The target was a DUF6233 domain-containing protein from an unclassified Streptomyces.

Target sequence: MAEISDLDKNRVVEQHLVWQLRQERGRIQELERQEAEDRRRAAVAREENAWRVEPKGTGHRDYAVLHRGGCTLGRRGGLIPRAQAVLALSEDYIRCCKICTPETGLKGNQ

Starting binder sequence: LRELYREAERAARRGNIIKTLIYVFYIIDALMEEVRRQGGSEEAKRRQREEMARVLERHARVIGEENAEDILAMVDRELAA

This is the structural model for those sequences.
């Protein structure tokens, strides 16, 4: 006759809890991955619909380079909508990036 | 530095998003330089990071909340280096 002691019962319970903890950690990890992917997709969409202003100079020569939102050369800057990018083309302190050529999409109607 | 704060405020009052962004970045550059002049101490990093966050929050309505968040993330990356 095999009797399960209270110690043995609690060891079995412990093993189930450890297994459950491992399952939940895996679920959390997957959710974290999905949230990171969602953030990346949202960031890409935001960049595709915007332009980026990259400030240059040292405070006394205000000067900036305009890029398309996805341009890797302009990552140190802020995003602006199309209407602001169009206005920027007429400013004497704005230069257009020679690589991404942001002006080609801006010279038509809004 | 006081001139940069004034210029950022002037641009922001006029609703000029691009100029506000430019002057906000110039302020951040000046505050980063101050961290370097203080030897990159954790005290200096914390103090100047708080000031940069205040500047970004002050102008977030003009430059956009997403830009303010992105720029603050950039600040944290640069301070960690």
């Amino acid at each position: 006759m095999a009797e399960i002691s209270d110690l043995d019962k609690n060891r079995v319970v412990e093993q189930h809890l450890v297994w459950q903890l491992r399952q939940e950690r895996g679920r959390i990890q997957e959710l974290e991955r999905q949230e990171a992917e969602d953030r990346r997709r949202a960031a890409v969409a935001r960049e595709e619909n915007a332009w980026r202003v990259e400030p240059k100079g040292t405070g006394h020569r205000d000067y900036a380079v305009l890029h398309r939102g996805g341009c890797t050369l302009g990552r140190r800057g802020g995003l602006i909508p199309r209407a602001q990018a169009v206005l920027a083309l007429s400013e004497d302190y704005i230069r257009c990036c020679k690589i991404c050529t942001p002006e080609t999409g801006l010279k038509g109607n809004q | 530095l006081r001139e940069l704060y004034r210029e950022a405020e002037r641009a922001a009052r006029r609703g000029n998003i691009i100029k506000t962004l430019i002057y906000v970045f110039y302020i951040i550059d000046a505050l980063m330089e101050e961290v370097r002049r203080q030897g990159g101490s954790e005290e200096a990093k914390r103090r100047q990071r708080e000031e940069m966050a205040r500047v970004l929050e002050r102008h977030a309505r003009v430059i956009g909340e997403e830009n303010a968040e992105d720029i603050l993330a950039m600040v944290d990356r640069e301070l960690a280096a």

All structures and binding outcomes here were predicted by computer, not measured.

The first step changed the binder's isoleucine 17 to glutamine and glutamate 78 to proline. Ile17, in helix 2, had rested against target Gln84, and Glu78, in helix 4, had formed a salt bridge with target Arg76. Predicted binding was about the same, so the starting sequence remained the working design. Gln17 reached target Ile80 as well as Gln84, while Pro78 made no lasting contact. The salt bridge from position 78 seemed dispensable.

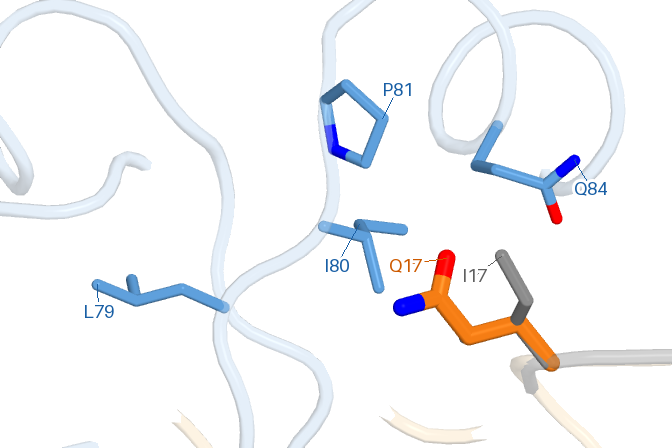
Isoleucine 17 to glutamine, with the old side chain in gray, the new one in orange, and target Leu79, Ile80, Pro81 and Gln84 in blue. Dashes in these pictures mark polar contacts in a single prediction; some don't hold up in repeat predictions, and the text doesn't count them.

The second step changed leucine 4 to methionine, glutamate 66 to aspartate and aspartate 70 to leucine. Leu4, in helix 1, had no stable target partner, but both helix 4 acids had paired with target Arg46. Predicted affinity decreased, and the changes were dropped. The shorter Asp66 only grazed Arg46, Leu70 brushed target Leu79, and Met4 stayed unengaged. Losing both charge pairs at once was a plausible cause.

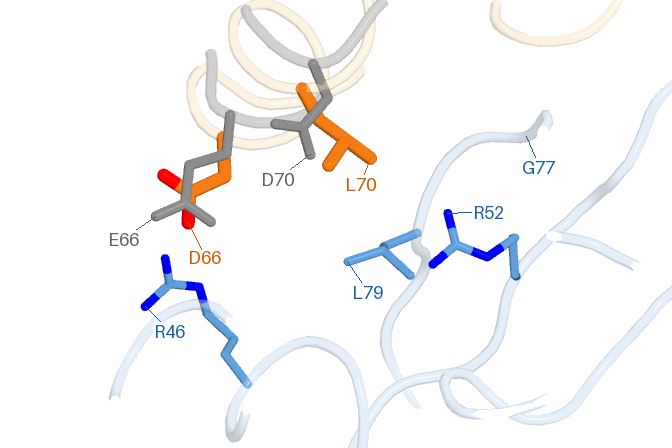
Glutamate 66 to aspartate and aspartate 70 to leucine, near target Arg46, Arg52 and Leu79.

Next came leucine 21 to serine and glutamate 78 to lysine. Leu21, in helix 2, had lain against target Gly78, while the binder's Glu78 had paired with target Arg76. This variant scored far below the working design in predicted binding, and it could not be placed reliably on the target. Since proline had been tolerated at 78, suspicion fell on Ser21: glycine leaves its backbone exposed, and a small polar side chain covers it poorly. Repulsion between Lys78 and target Arg76 could also have contributed.

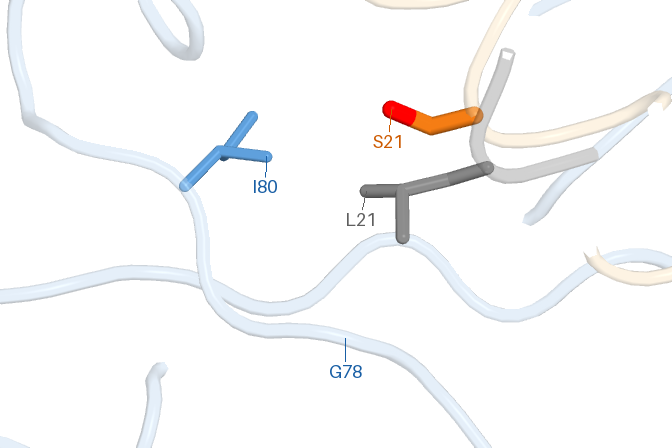
Leucine 21 to serine, beside target Gly78 and Ile80.

The fourth step changed isoleucine 18 to leucine, isoleucine 22 to threonine and phenylalanine 25 to tryptophan, all along one face of helix 2. Ile18 had contacted target Val53, Ile80 and Ala88; Ile22, target Pro55, Ala64 and Tyr93; and Phe25, target Pro55, Arg76 and Gly77. The result was expected to be a much weaker binder and was set aside. No trustworthy complex emerged. This largely nonpolar surface probably needed a close fit, but branching, polarity and bulk had all changed together.

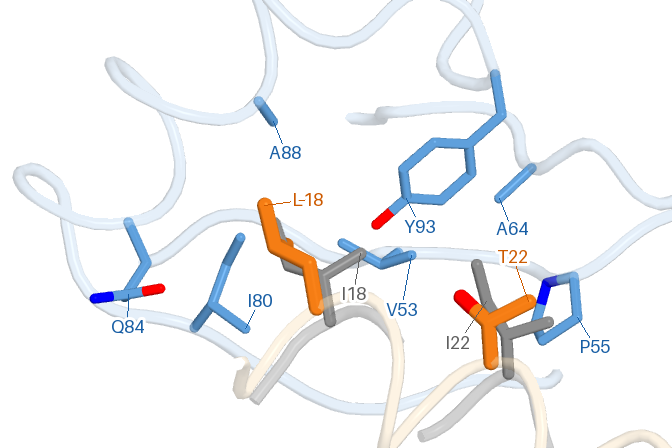
Isoleucine 18 to leucine and isoleucine 22 to threonine, among target Val53, Pro55, Ala64, Ile80 and Tyr93.

In helix 4, the fifth step changed glutamate 66 to glycine, valine 75 to phenylalanine and aspartate 76 to glutamate. Only Glu66 had held a target partner, Arg46. The combination was predicted to be tolerated, without displacing the working design. None of the new residues engaged the target consistently. The salt bridge from 66 thus looked expendable, which made the replacement of Asp70 the likelier problem in the second step.

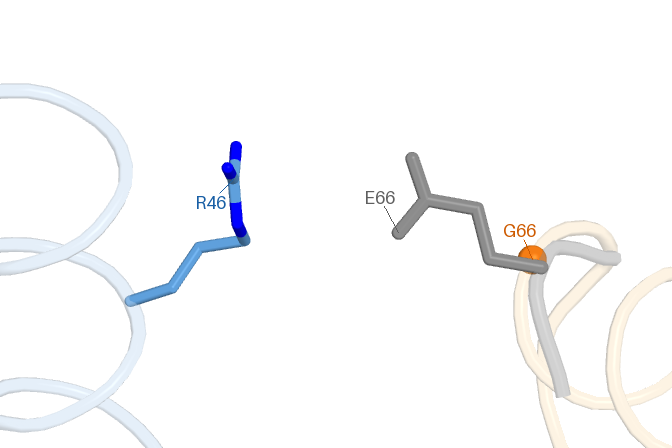
Glutamate 66 to glycine, next to target Arg46.

The sixth step changed isoleucine 28 to tryptophan in helix 2 and glutamate 51 to arginine in helix 3. Neither original residue had maintained contact with the target. Predicted affinity increased, and both changes entered the working design. Trp28 now leaned on target Arg76, whereas Arg51 found no partner. A broad indole ring suits arginine's flat, positively charged end, so tryptophan was the more likely contributor, although it was not tested alone.

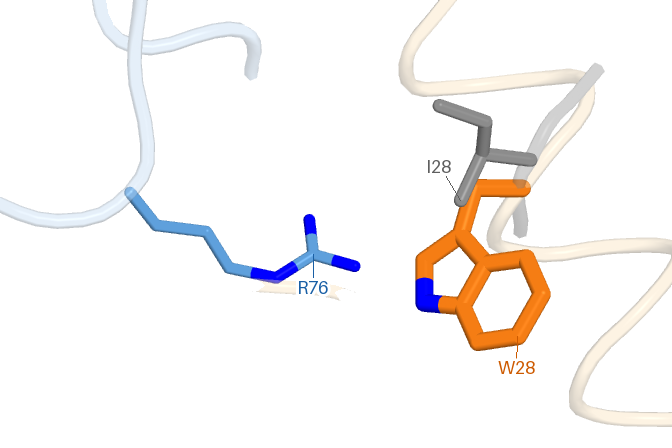
Isoleucine 28 to tryptophan, beside target Arg76.

The seventh step combined isoleucine 22 to threonine, tyrosine 26 to phenylalanine and glutamate 78 to asparagine. Ile22 had sat against target Pro55, Ala64 and Tyr93. Tyr26, in helix 2, had lain along the target loop from Lys56 to Asp62, hydrogen bonding to the Lys56 backbone, and Glu78 had only skimmed target Arg76. Predicted binding was much weaker, and nothing was kept. Thr22 and Phe26 each touched just target Pro55, Asn78 was disengaged, and binder Lys19 lost its salt bridge to target Asp62. The grip on the loop seemed to have loosened, with either helix 2 change a possible cause.

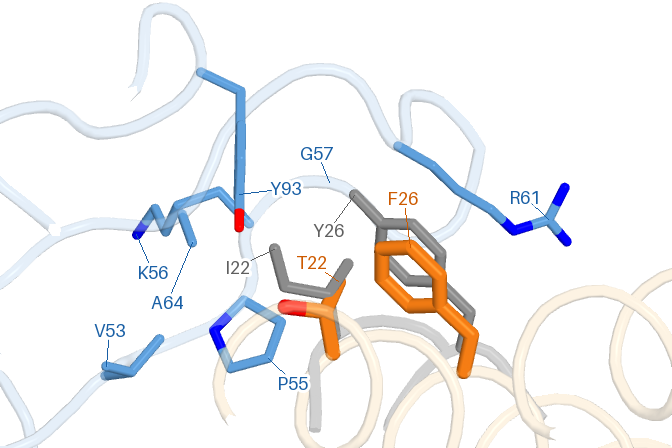
Tyrosine 26 to phenylalanine and isoleucine 22 to threonine, with target Pro55, Lys56, Arg61, Ala64 and Tyr93.

The eighth step changed isoleucine 17 to methionine and glutamate 66 to glycine. The old residues had met target Gln84 and Arg46, respectively. This pair was predicted to be advantageous and was carried forward. Met17 spread across target Ile80, Pro81 and Gln84, while Gly66 hardly reached Arg46. Glycine had brought no evident gain in the fifth step, so the likelier explanation was that methionine's long, flexible chain covered more nonpolar surface.

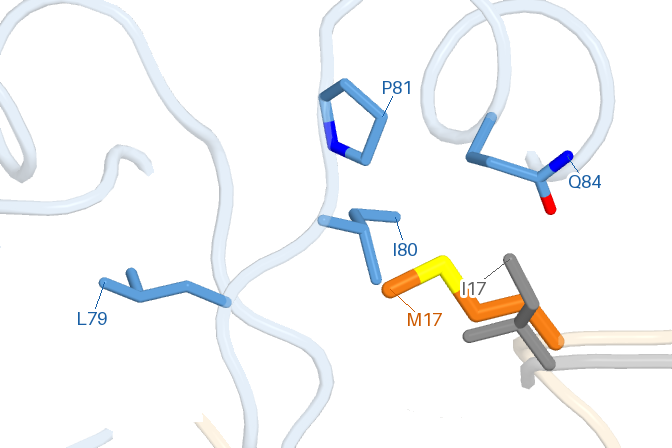
Isoleucine 17 to methionine, near target Ile80, Pro81 and Gln84.

The ninth step changed asparagine 16 to glutamine, tyrosine 26 to phenylalanine and glycine 66 to alanine. Asn16, in a loop, had brushed target Tyr93, and Gly66 had brushed target Arg46. In this model Tyr26 had hydrogen bonded to the backbone of target Lys56, Arg61 and Asp62. Predicted affinity was essentially unchanged, and the working design stood. Phe26 lost those bonds but stayed against Arg61, Ala66 met Arg46, and Gln16 had no regular partner. The tyrosine hydroxyl appeared optional here, pointing to Thr22 as the main liability in the seventh step.

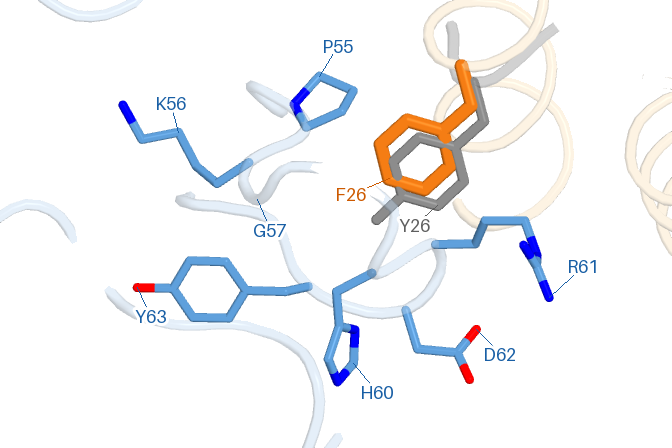
Tyrosine 26 to phenylalanine, beside target Lys56, Arg61, Asp62 and Tyr63.

The tenth step changed leucine 4 to isoleucine, glutamate 7 to arginine and asparagine 16 to aspartate. Leu4 and Asn16 had made glancing contact with target Arg61 and Tyr93, respectively, and Glu7, in helix 1, had no steady partner. Predicted binding was stronger, and this variant became the working design. Arg7 hydrogen bonded to the backbone of target Gly59, against which binder Tyr26 now also settled. Ile4 was disengaged, and Asp16 still grazed Tyr93. Arginine's reach may have given helix 1 a hold on the target loop, though the three changes were not separated.

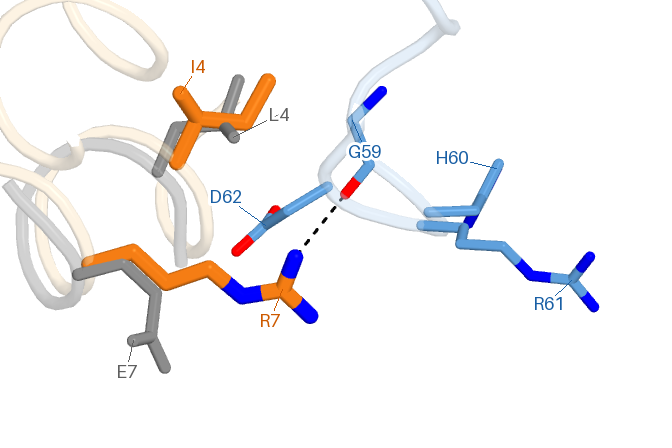
Glutamate 7 to arginine and leucine 4 to isoleucine, near target Gly59, His60, Arg61 and Asp62.

The eleventh step changed glutamate 57 to arginine and aspartate 70 to glutamate. Glu57, in helix 3, had been outside the interface, while Asp70 had paired with target Arg46. The variant scored level with the working design and was not adopted. Arg57 stayed uninvolved. The longer Glu70 formed a salt bridge with target Arg52 instead, but also approached the like charge of target Glu47. Apparently an acid here could switch partners at little net cost.

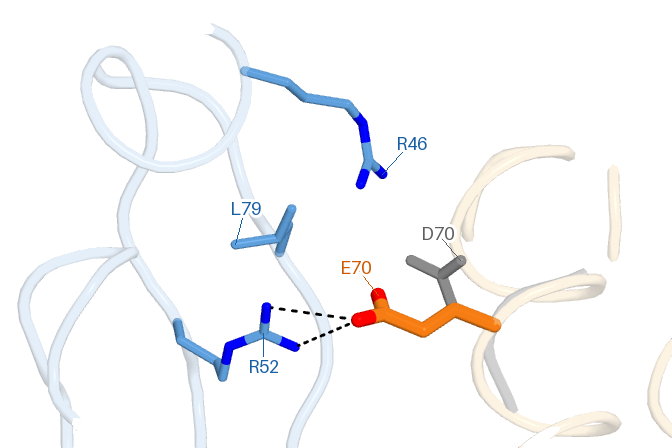
Aspartate 70 to glutamate, with target Arg46, Arg52 and Leu79.

The twelfth step changed isoleucine 18 to leucine, lysine 19 to asparagine and phenylalanine 25 to leucine. Ile18 had nestled among target Val53, Ile80, Gln84, Ala88 and Tyr93. Lys19 had paired with target Asp62 and rested on Tyr93, and Phe25 had covered target Pro55, Arg76 and Gly77. The set was predicted to be severely damaging and was discarded. Leu18 lost Ile80 and Tyr93, Asn19 traded the salt bridge for a hydrogen bond to Tyr93, and Leu25 fell short of Arg76. Binder Arg7 and Tyr23 also lost their hydrogen bonds to target Gly59 and Asp62. New contacts with target Val53 and Pro55 suggested that helix 2 had shifted into a poorer fit.

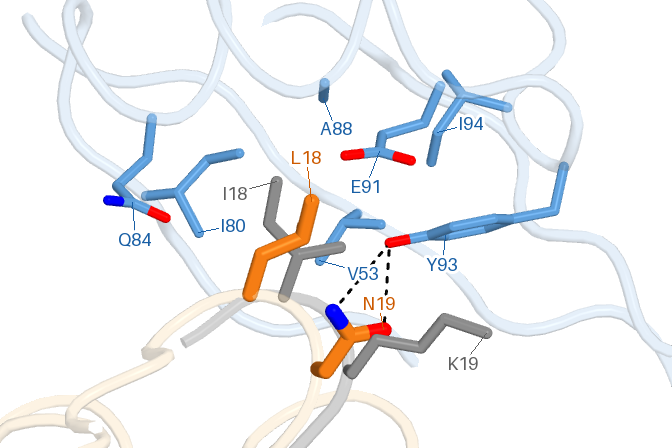
Isoleucine 18 to leucine and lysine 19 to asparagine, among target Val53, Ile80, Gln84, Ala88 and Tyr93.

The thirteenth step changed alanine 30 to glycine in helix 2 and methionine 52 to phenylalanine in helix 3. Neither position had a persistent target contact. Predicted binding held steady, as did the working design. The new residues remained unengaged, but target Arg76 exchanged its contact with binder Trp28 for contacts with binder Met74 and Glu78. Those indirect effects may have balanced out.

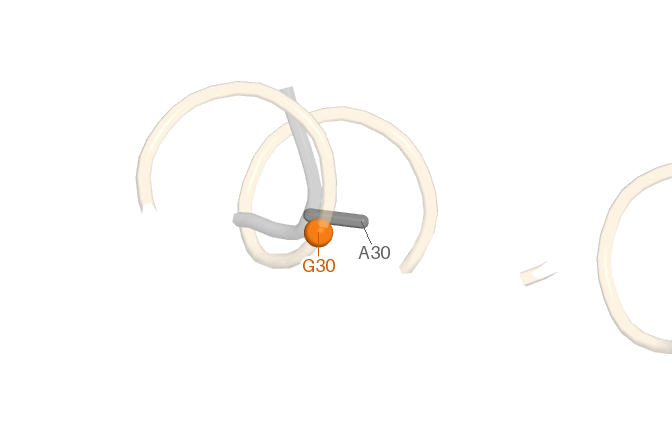
Alanine 30 to glycine, with no target residue close enough to be drawn.

The fourteenth step changed arginine 7 to tyrosine, isoleucine 18 to lysine and lysine 19 to arginine. Arg7 had bonded to target Gly59, Ile18 had occupied the patch around target Val53 and Ile80, and Lys19 had engaged target Asp62 and Tyr93. Predicted affinity decreased sharply, and the variant was rejected. Its position on the target was too uncertain to assign contacts. Burying Lys18's charge in a nonpolar patch was the most plausible cause, though the other changes could have added to it.

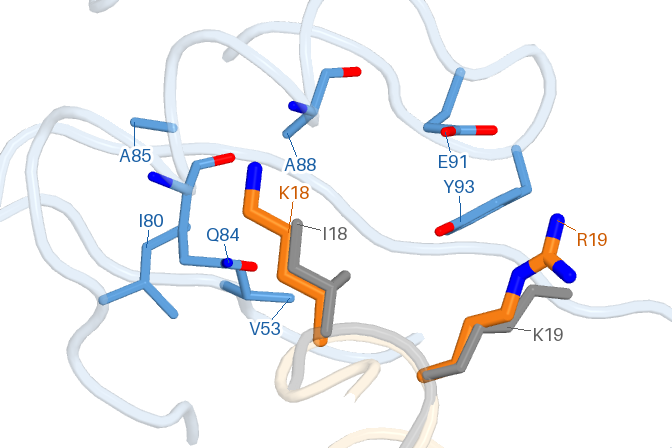
Isoleucine 18 to lysine and lysine 19 to arginine, laid onto the earlier design's pose near target Val53, Ile80, Ala88 and Tyr93.

Then came arginine 7 to lysine, phenylalanine 25 to leucine and asparagine 67 to aspartate. Arg7 had reached target Gly59, and Phe25 had spanned target Pro55, Arg76 and Gly77. Asn67, in helix 4, had lain on target Gly78 and Leu79, hydrogen bonding to the latter's backbone. The variant was expected to be a far weaker binder and was not retained. Asp67 preserved the asparagine's contacts, but Lys7 let go of the loop and Leu25 again missed Arg76. Both Leu25 variants had fared badly, suggesting that the aromatic ring mattered, although both had also lost the bond from position 7.

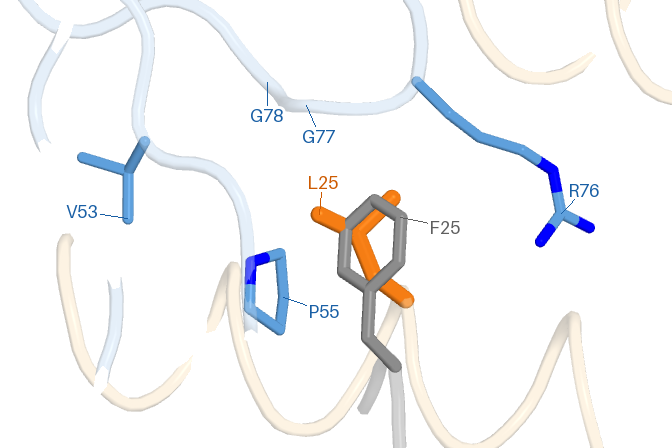
Phenylalanine 25 to leucine, beside target Pro55, Arg76 and Gly77.

The sixteenth step changed glutamate 42 to leucine and glutamate 57 to arginine, at helix 3 positions with no regular target partners. The pair was predicted to be tolerated but was not taken up. Neither new side chain engaged the target, which probably explained the lack of effect.

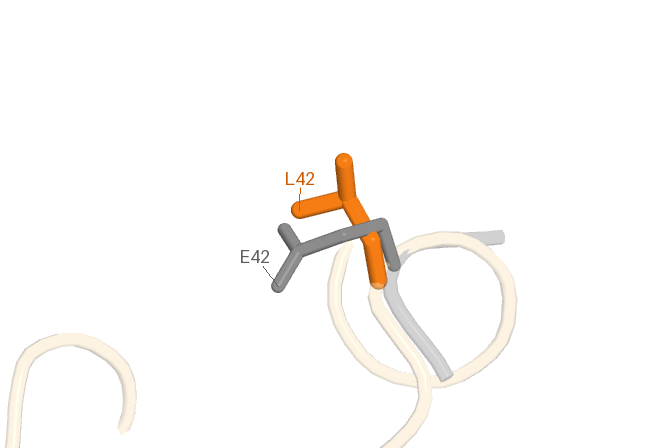
Glutamate 42 to leucine, with no target residue within drawing range.

The seventeenth step changed isoleucine 18 to tyrosine and tyrosine 26 to methionine. Ile18 had filled the patch that included target Val53, Ile80 and Ala88. Tyr26 had lain along target Lys56, Gly57 and Gly59, bonding to the backbone of target Lys56 and Tyr63. The variant scored far below the working design in predicted binding. Tyr18 gained a hydrogen bond to target Glu91 but lost target Val53 and Gln84, and Met26 made no lasting contact. Binder Arg7, Lys19 and Tyr23 all lost their polar links to the target loop. Excess bulk at 18, the missing ring at 26, or both may have unseated the binder.

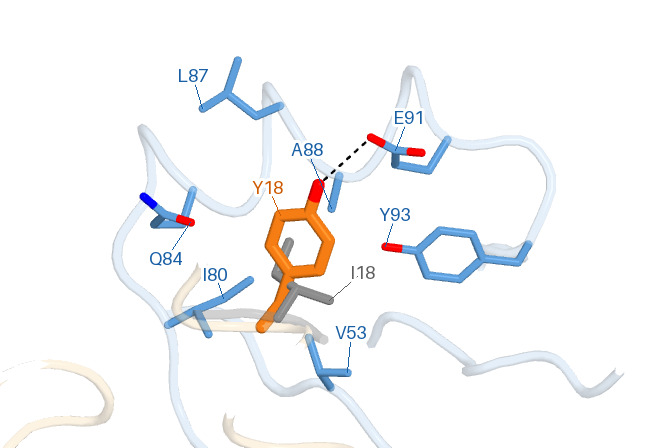
Isoleucine 18 to tyrosine, among target Val53, Ile80, Ala88, Glu91 and Tyr93.

The eighteenth step changed glutamate 42 to leucine and glutamate 43 to alanine, both in helix 3 and clear of the interface. Predicted affinity stayed about where it was, and the working design was kept. The replacements were also out of contact, so these distant charges seemed to matter little.

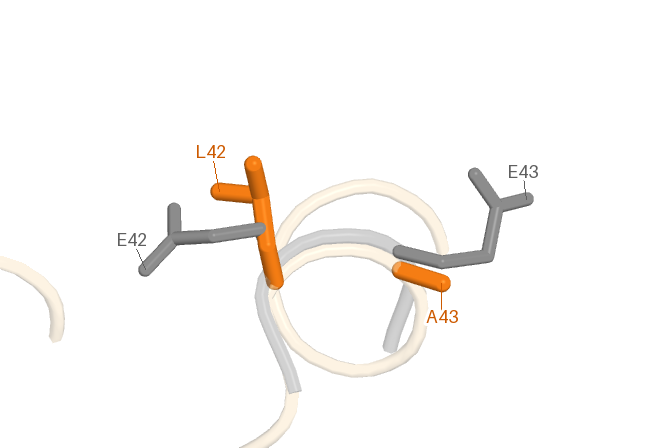
Glutamate 42 to leucine and glutamate 43 to alanine, with no target residue near enough to show.

The best design overall came from the tenth step. It had a confidently modelled interface and was expected to be a much stronger binder than the start, from which it differed by Ile4, Arg7, Asp16, Met17, Trp28, Arg51 and Gly66.

Final binder sequence: LREIYRRAERAARRGDMIKTLIYVFYIWDALMEEVRRQGGSEEAKRRQRERMARVLERHARVIGEGNAEDILAMVDRELAA

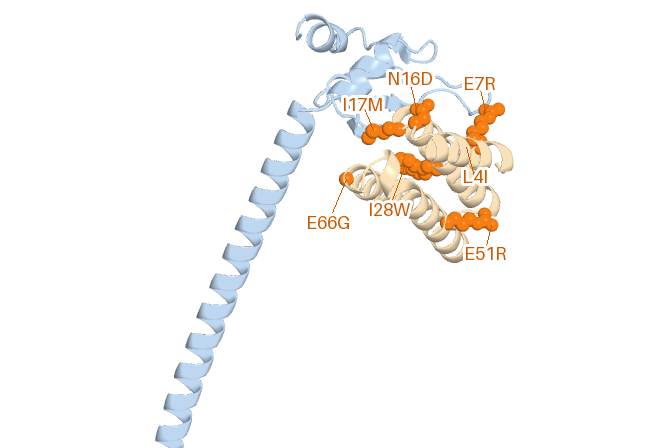
The whole final complex, with the target in pale blue, the binder in pale orange and the side chains that differ from the start as orange spheres.

Taken together, the predictions favored a binder built around a closely fitting nonpolar face on helix 2: Ile18 against target Val53, Ile80 and Ala88, Leu21 over target Gly78, Ile22 against target Pro55, Ala64 and Tyr93, and Phe25 between target Pro55 and Arg76. The target loop from Lys56 to Tyr63 was best met by an aromatic ring at binder position 26, with binder Lys19 and Tyr23 engaging target Asp62.

The predicted gains came with changes around that core, each made alongside others: a flexible methionine at 17 reaching target Pro81, a tryptophan at 28 joining binder Asp29 at target Arg76, and an arginine at 7 bonding to target Gly59. On helix 4, the favored design kept Asn67 against the backbone of target Leu79 and an acid at 70 near a target arginine, whereas the acids at 66 and 78 and the tested helix 3 positions appeared replaceable. The combinations to avoid, by these predictions, were those that put small polar residues at 21 or 22, altered the shape or charge of Ile18, replaced Phe25 or removed the ring at 26.